A phenylalanine on one of the target's helices marks this binding site, a stretch of nonpolar side chains bordered by polar and charged ones. The target is a thioesterase domain-containing protein from Comamonadaceae, and the binder is an 88-residue minibinder. All structures and binding effects here are computed, and none is measured.

Target: MALEDFPEPLLHTIGFSSLLKTDPEAGTARVRFIARPEFAHTNGTIVQGGIITAWLDNAMAFAVVGRDPSAALASLELKVSFLERVGVETFEVEARIVRWGRSIVFLEADLWAADGRLLARASSTGKLLRVAA

Starting binder: SVSRELREFIRKHKGNEFTEADKKKLARLLEEMKEVLQEQIEKSTNFAYNKAFIMASYLQSLLTKPDLDAKKHKAMLRKMADIYEEAQ

The predicted pose of the binder on its target:
Amino acid sequence: MALEDFPEPLLHTIGFSSLLKTDPEAGTARVRFIARPEFAHTNGTIVQGGIITAWLDNAMAFAVVGRDPSAALASLELKVSFLERVGVETFEVEARIVRWGRSIVFLEADLWAADGRLLARASSTGKLLRVAA
Amino acid sequence: SVSRELREFIRKHKGNEFTEADKKKLARLLEEMKEVLQEQIEKSTNFAYNKAFIMASYLQSLLTKPDLDAKKHKAMLRKMADIYEEAQ
Repeated sequence: MALEDFPEPLLHTIGFSSLLKTDPEAGTARVRFIARPEFAHTNGTIVQGGIITAWLDNAMAFAVVGRDPSAALASLELKVSFLERVGVETFEVEARIVRWGRSIVFLEADLWAADGRLLARASSTGKLLRVAA
Repeated sequence: SVSRELREFIRKHKGNEFTEADKKKLARLLEEMKEVLQEQIEKSTNFAYNKAFIMASYLQSLLTKPDLDAKKHKAMLRKMADIYEEAQ
């Protein structure tokens, strides 16, 4: 997924609020998501794991394009650990590039509650495709 | 506005390289652009501001790299300004 191809309707549908920070040098991005009751099961109180996964996955894509906007990411593997229940609240995801290889990138992301609790964690392996200038 | 100053810089710059004075001016303009974009991001859902912010951050990081390509840098500066102005 290249910067020009970011799925704006999907991002808004899953509660994307804003990109808080990118750091091309450190290879990091921080993204705010606002949960809505329609994301939740258990009478609208616990955000479904697939939504959490989408937040983490998209934040890692922001780290890649933040490092190089001409790069495109194709995810190959995604692992998510759901550490605590996620309520219908506002969250921040911090993503980072662990390794920027020639054709393979390794990524991590953490989901943070407003009070600083770590709620979920992801790791991913992706393929880097360069978009011609 | 900062986007107008960026376009003026692009229009006036000649040659294949940025001087140290050019880099200093661009660093200031890009920092100002990032501040403006952060304000827009906080009060608008238009993703164009996020795209421009990503581009501004990257363009700023390139100013200290030894392989800086002034022609490609100006092309991306122009594209970022286009995105920002279209969102206004």

That phenylalanine is target Phe62, and binder Phe47 and Ile54, both in helix 3, initially rest against it. Each trial alters the incumbent, meaning the best design so far, and is compared with it.

Trial 1. What follows from F47L, F53Y and Y58V in helix 3, with K65R in the following loop?

Result: The design is far less likely to bind, by the model. The pose shifts, and binder Leu47 lacks the phenylalanine's contacts with target Phe6, Leu11, Phe16 and Phe62. Binder Val58 only grazes the target, while Arg65 trades a salt bridge to target Glu25 for a place near the like-charged target Arg67. No single substitution can be blamed.

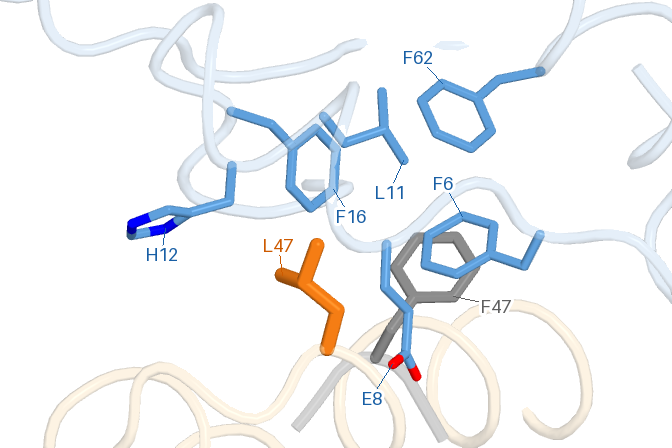
F47L with the old side chain in gray, the new in orange, and target residues including Phe6, Phe16 and Phe62 in blue. Each close-up shows one of several predicted models, with close polar atoms joined by dashes; the text follows the consensus of the predictions, so the two can differ.

Trial 2. How does T45D, in the loop before helix 3, fare?

Result: Predicted binding is essentially unchanged, and the incumbent stays. Binder Thr45 forms a backbone hydrogen bond with target His12, which aspartate hardly touches, so that bond seems dispensable.

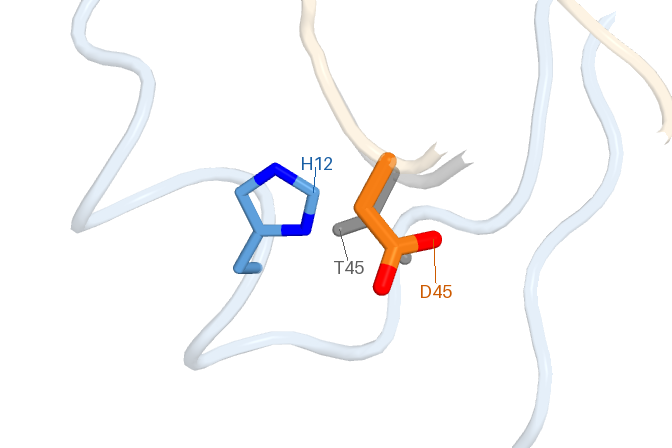
T45D beside target His12.

Trial 3. What does I41Q do in helix 2?

Result: Predicted binding is improved, and I41Q is carried forward. Isoleucine lies against target Ser18, whereas glutamine contacts target Leu19 and hydrogen-bonds to its backbone, as binder Asn50 no longer does. An amide suits the exposed backbone of a strand. Binder Glu42 also gains a hydrogen bond to target Ser18, and binder Phe53 settles against target Leu19 and Lys21, so the benefit may be shared.

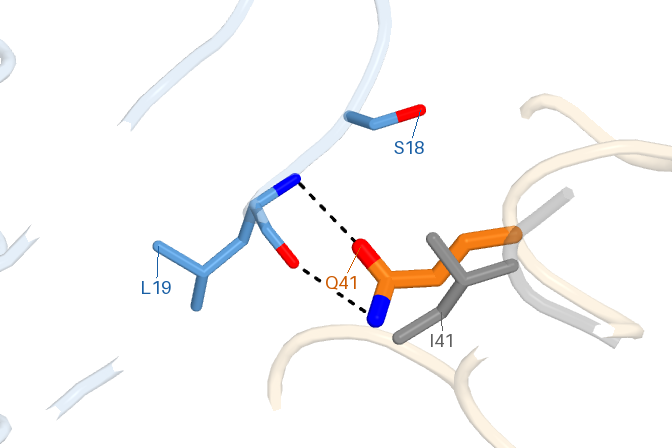
I41Q with target Ser18 and Leu19.

Trial 4. What is the effect of S57L in helix 3?

Result: It is predicted to be neutral and is not kept. Serine's hydrogen bond to target Thr22 gives way to nonpolar contact with the same residue, apparently an even trade.

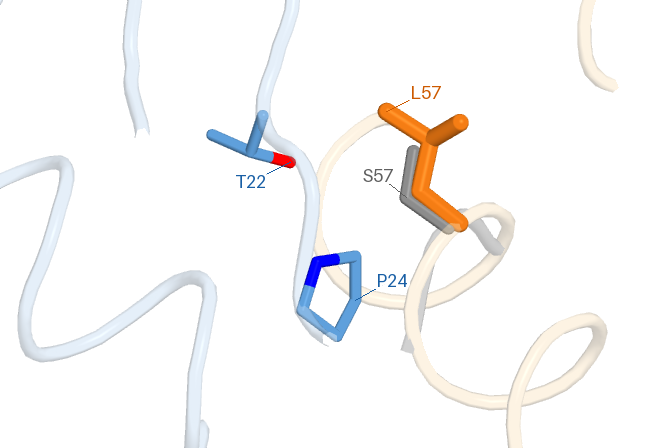
S57L with target Thr22 and Pro24.

Trial 5. What comes of E42S in helix 2, with M55K, Y58H and S61D in helix 3?

Result: The variant is far inferior by the score. Binder Ser42 loses glutamate's hydrogen bond to target Ser18 and salt bridge to target Arg32. Binder Asp61 brings negative charge near target Glu25, His58 still meets target Pro69, and Lys55 scarcely reaches it. Lost attraction and new repulsion may both contribute.

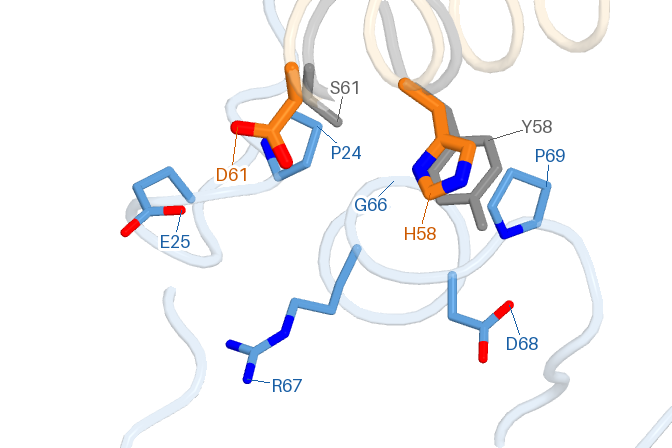
Y58H and S61D with target residues including Pro24, Glu25 and Pro69.

Trial 6. How does I54P, within helix 3, compare?

Result: Predicted binding is sharply reduced. Binder Ile54 fits among target Leu3, Leu19, Phe62 and Val65, but proline misses Leu3 and Phe62. Proline also lacks the backbone NH that a helix uses for hydrogen bonding, so it probably harms both shape and packing.

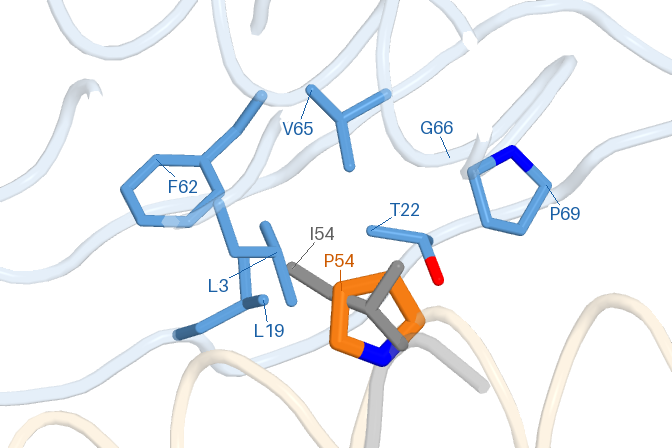
I54P among target residues including Leu3, Leu19, Phe62 and Val65.

Trial 7. What happens with F53L in helix 3?

Result: The design is about as likely to bind, by the model, and phenylalanine stays. Its ring lies along target Leu19, Leu20 and Lys21, while leucine only brushes Leu19. This contact appears optional, or is offset by small gains such as binder Phe47 reaching target Phe16.

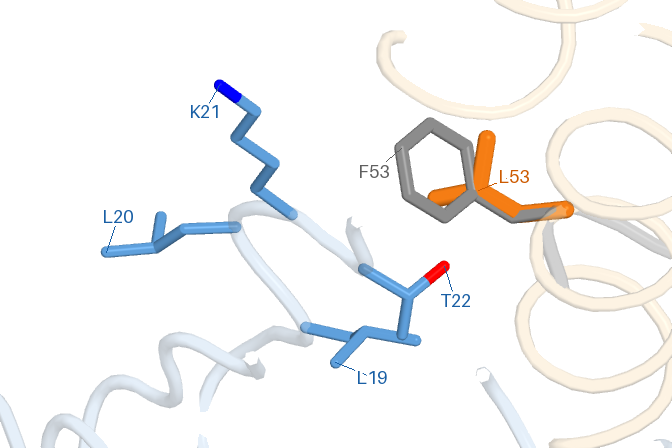
F53L beside target Leu19, Leu20, Lys21 and Thr22.

Trial 8. What does K65N do in the loop after helix 3?

Result: Predicted binding holds level, and the incumbent remains. Binder Lys65 makes only glancing contact with target Glu25 in this incumbent, and asparagine has no lasting partner, so there seems little to lose.

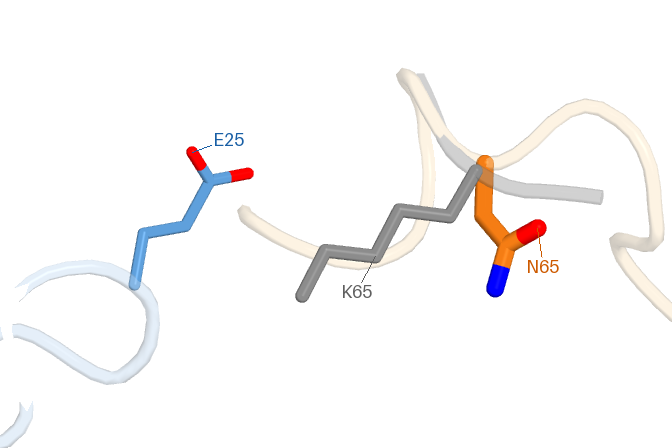
K65N near target Glu25.

Trial 9. How does K51V in helix 3 turn out?

Result: It is predicted to be strongly deleterious. Binder Lys51 rests on target Leu3, near the acidic Glu4 and Glu8, and with valine the model finds no reliable placement for the binder. Lost reach, lost charge or valine's poorer fit in helices could be responsible.

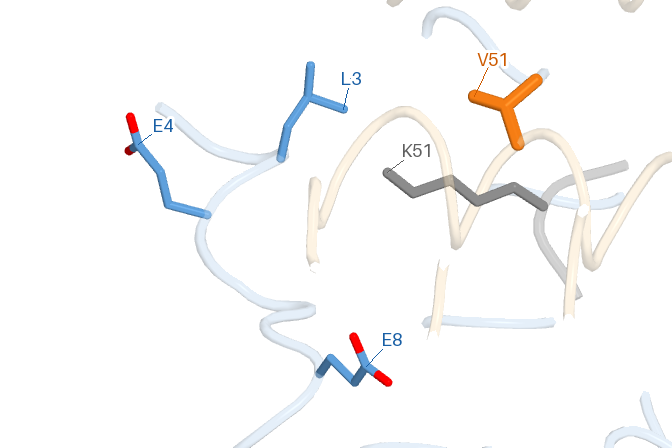
K51V with target Leu3, Glu4 and Glu8.

Trial 10. What follows from L26A and Q40M in helix 2, with K72R and E86G in helix 4?

Result: The variant is superior by the score and becomes the incumbent with all four substitutions. None of these positions holds a steady target contact before or after. Binder Phe47 gains target Phe16 and binder Lys79 loses its salt bridge to target Glu4, but the contacts do not explain the gain.

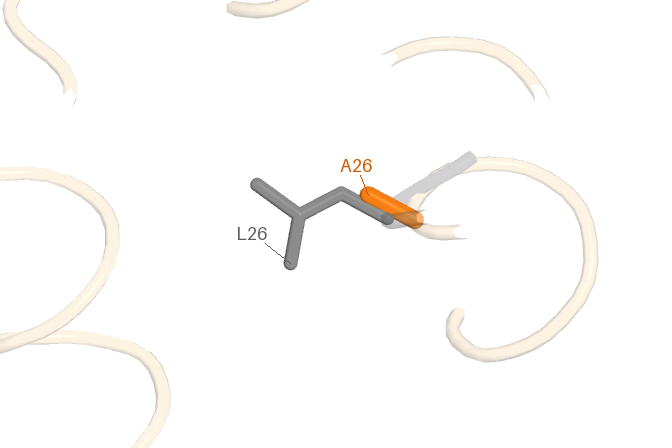
L26A, with no target residue near enough to draw.

Trial 11. What about E42N in helix 2, F47Y and Y58M in helix 3, and K65R in the next loop?

Result: Binding is far less likely, by the model, which cannot settle on a pose. The substitutions disturb the binder's salt bridges to target Arg32 and Glu25 and its ring contacts with target Phe62 and Pro69. A hydroxyl on binder residue 47 may suit its largely nonpolar surroundings poorly, but this is not tested alone.

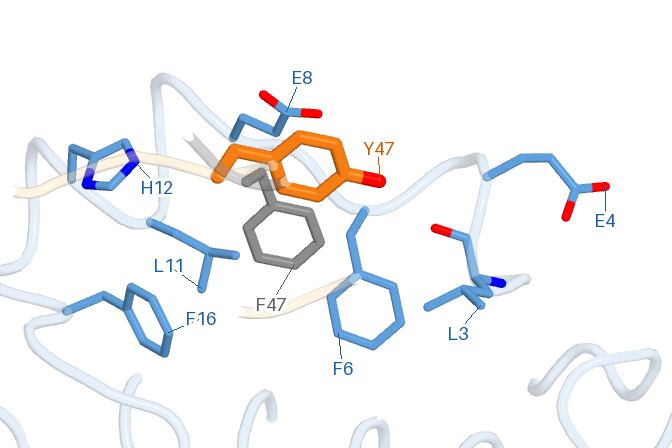
F47Y laid onto the earlier design's pose, with target residues including Phe6, Leu11 and Phe16.

Trial 12. What is the effect of E42M in helix 2, with F47L, F53Y and I54V in helix 3?

Result: Predicted binding is reduced. Binder Leu47 and Val54, both smaller than before, lose target Phe62, and Val54 and Tyr53 come away from target Leu19. Binder Met42 cannot form the salt bridge to target Arg32. Thinner nonpolar packing is a plausible cause among several.

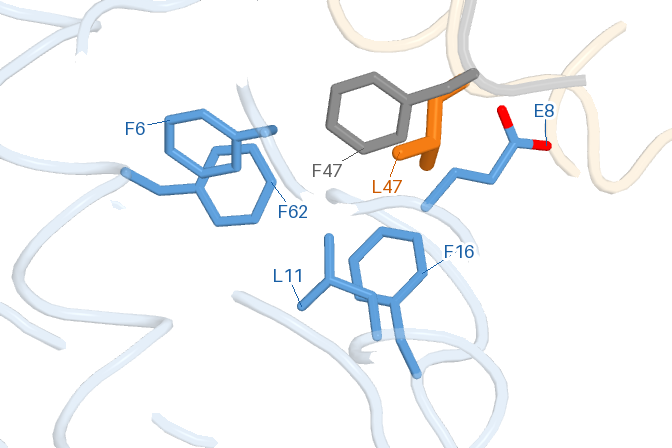
F47L with target Phe6, Glu8, Leu11, Phe16 and Phe62.

Trial 13. How does N50T in helix 3 fare?

Result: It is predicted to be beneficial and joins the incumbent. Asparagine rests on target Phe16, while threonine also meets target Leu19 and Phe62. Its methyl group probably suits this greasy patch better than an amide does. Binder Gln38 also gains contact with target Leu20, though binder Glu42 loses its hydrogen bond to target Ser18.

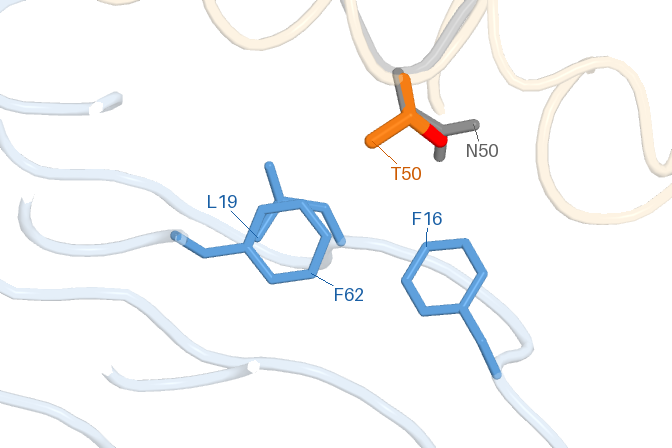
N50T with target Phe16, Leu19 and Phe62.

Trial 14. What comes of Q41R in helix 2, with F47I, I54S and M55S in helix 3?

Result: Predicted binding is greatly reduced, and no dependable pose emerges. The binder gives up the amide that bonds to target Leu19 and shrinks Phe47 and Ile54, which cover target Phe62. Binder Met55 had little contact to lose. The individual effects cannot be separated.

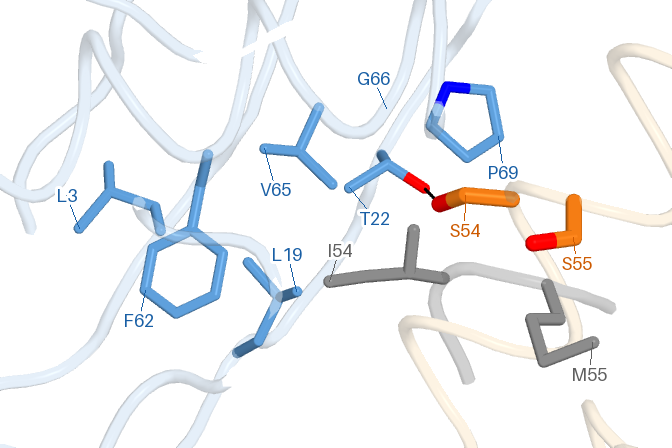
I54S and M55S with target residues including Leu3, Leu19, Phe62 and Val65.

Trial 15. What does Q41N do in helix 2?

Result: The design is inferior by the score. Asparagine keeps the amide but is one methylene shorter, and it loses glutamine's contact with target Ser18 and hydrogen bond to the Leu19 backbone. Binder Thr50 also slips off target Phe62. Reach evidently matters along with chemistry.

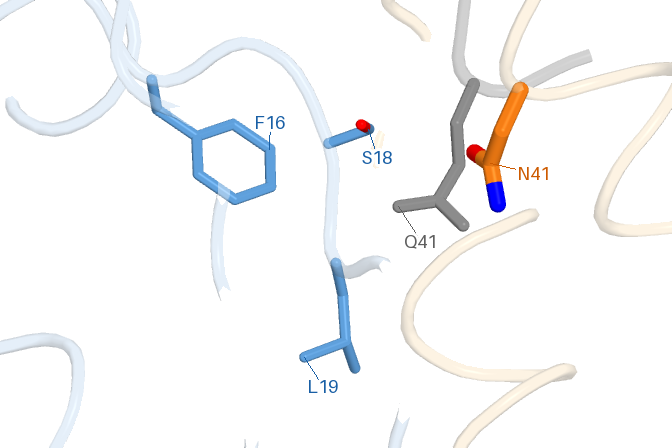
Q41N with target Phe16, Ser18 and Leu19.

Trial 16. How does Y58K in helix 3 compare?

Result: It is predicted to be neutral, so tyrosine stays. Lysine preserves the contacts with target Arg67 and Pro69, adds target Pro24 and hydrogen-bonds to the Arg67 backbone. A long flexible chain seems able to stand in for the ring.

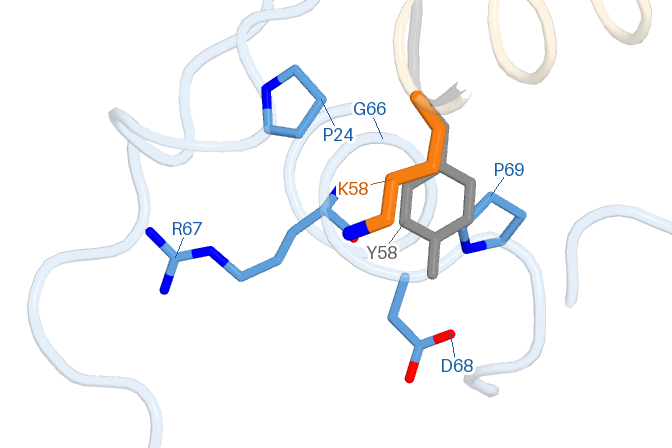
Y58K with target residues including Pro24, Arg67 and Pro69.

Trial 17. What happens with Q41M in helix 2, plus K51H, Y58A and S61Y in helix 3?

Result: This design is less likely to bind, by the model. Binder Met41 loses the hydrogen bond to target Leu19, and binder Thr50 leaves target Phe62. In the shifted pose, binder His51 adds target Phe6, Ala58 adds target Gly66 and Tyr61 adds target Glu25. These gains apparently fail to compensate.

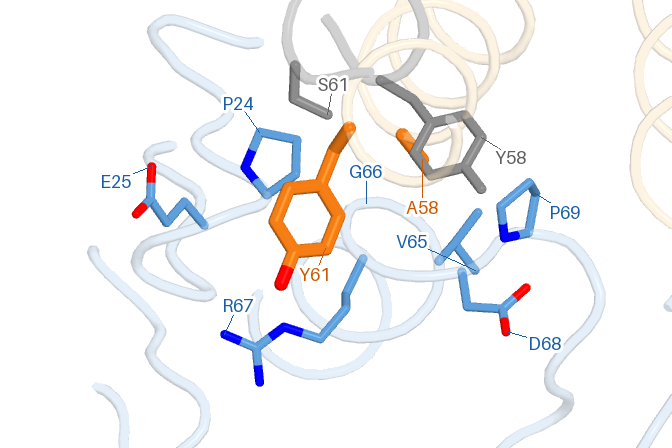
Y58A and S61Y with target residues including Pro24, Glu25, Gly66 and Arg67.

Trial 18. What is the effect of Y58H in helix 3?

Result: Predicted binding is reduced. Histidine keeps target Pro69 but loses Arg67, which both tyrosine and lysine reach. Its shorter span may be the reason, although alanine touches Arg67 in the shifted pose of trial 17, so that contact alone is no guarantee.

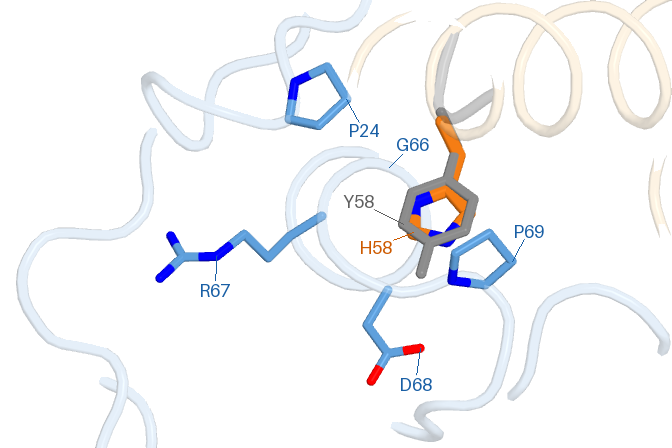
Y58H with target residues including Arg67, Asp68 and Pro69.

Trial 19. How does K65Q, in the loop after helix 3, turn out?

Result: The two designs are about equal by the score, and lysine stays. Its salt bridge to target Glu25 becomes a hydrogen bond. Together with K65N, this suggests that the positive charge adds little.

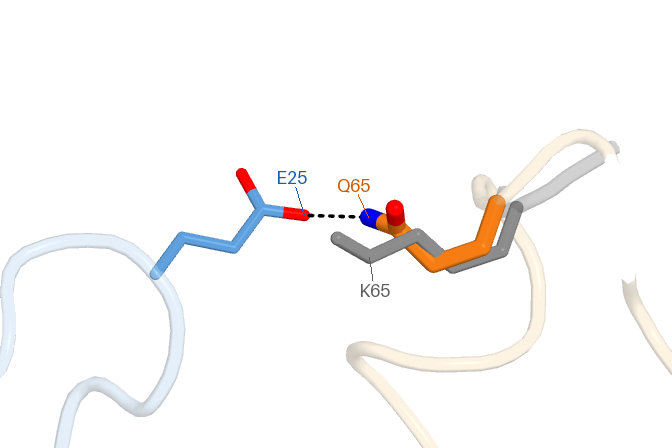
K65Q beside target Glu25.

The best design is the one from trial 13, carrying L26A, Q40M, I41Q, N50T, K72R and E86G. It is far more likely to bind than the starting design, by the model, and its interface is predicted with confidence.

Final binder: SVSRELREFIRKHKGNEFTEADKKKAARLLEEMKEVLQEMQEKSTNFAYTKAFIMASYLQSLLTKPDLDAKRHKAMLRKMADIYEGAQ

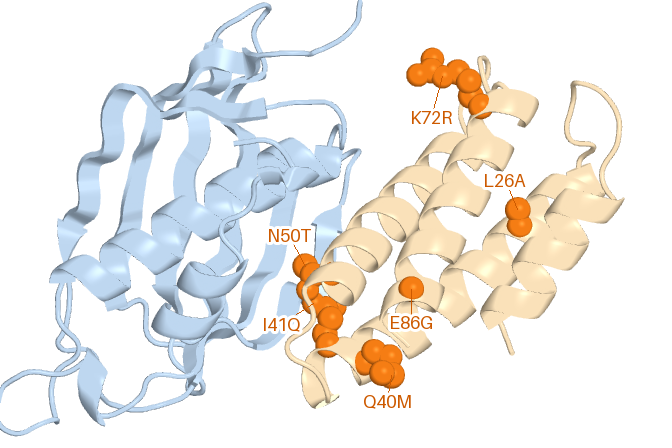
The final complex, with the target in pale blue, the binder in pale orange and side chains that differ from the start as orange spheres.

The predictions favor a binder whose helix 3 covers the target's nonpolar patch around Phe16, Leu19 and Phe62. That means a branched nonpolar Ile54, a compact Thr50 and probably an aromatic Phe47, though position 47 is only ever changed alongside others. At the target's strand, they favor Gln41, an amide long enough to reach the Leu19 backbone. They also favor Lys51 against target Leu3 and a long side chain, tyrosine or lysine, at binder position 58 against target Arg67 and Pro69. Binder Glu42 pairs with target Arg32, but its worth is not isolated.

Binder positions 45, 53, 57 and 65 tolerate the single substitutions tried. The predictions argue against proline at binder position 54, valine at 51, asparagine at 41 and histidine at 58. Less certainly, they discourage shrinking the side chains over target Phe62 or placing like charges near target Glu25 and Arg67.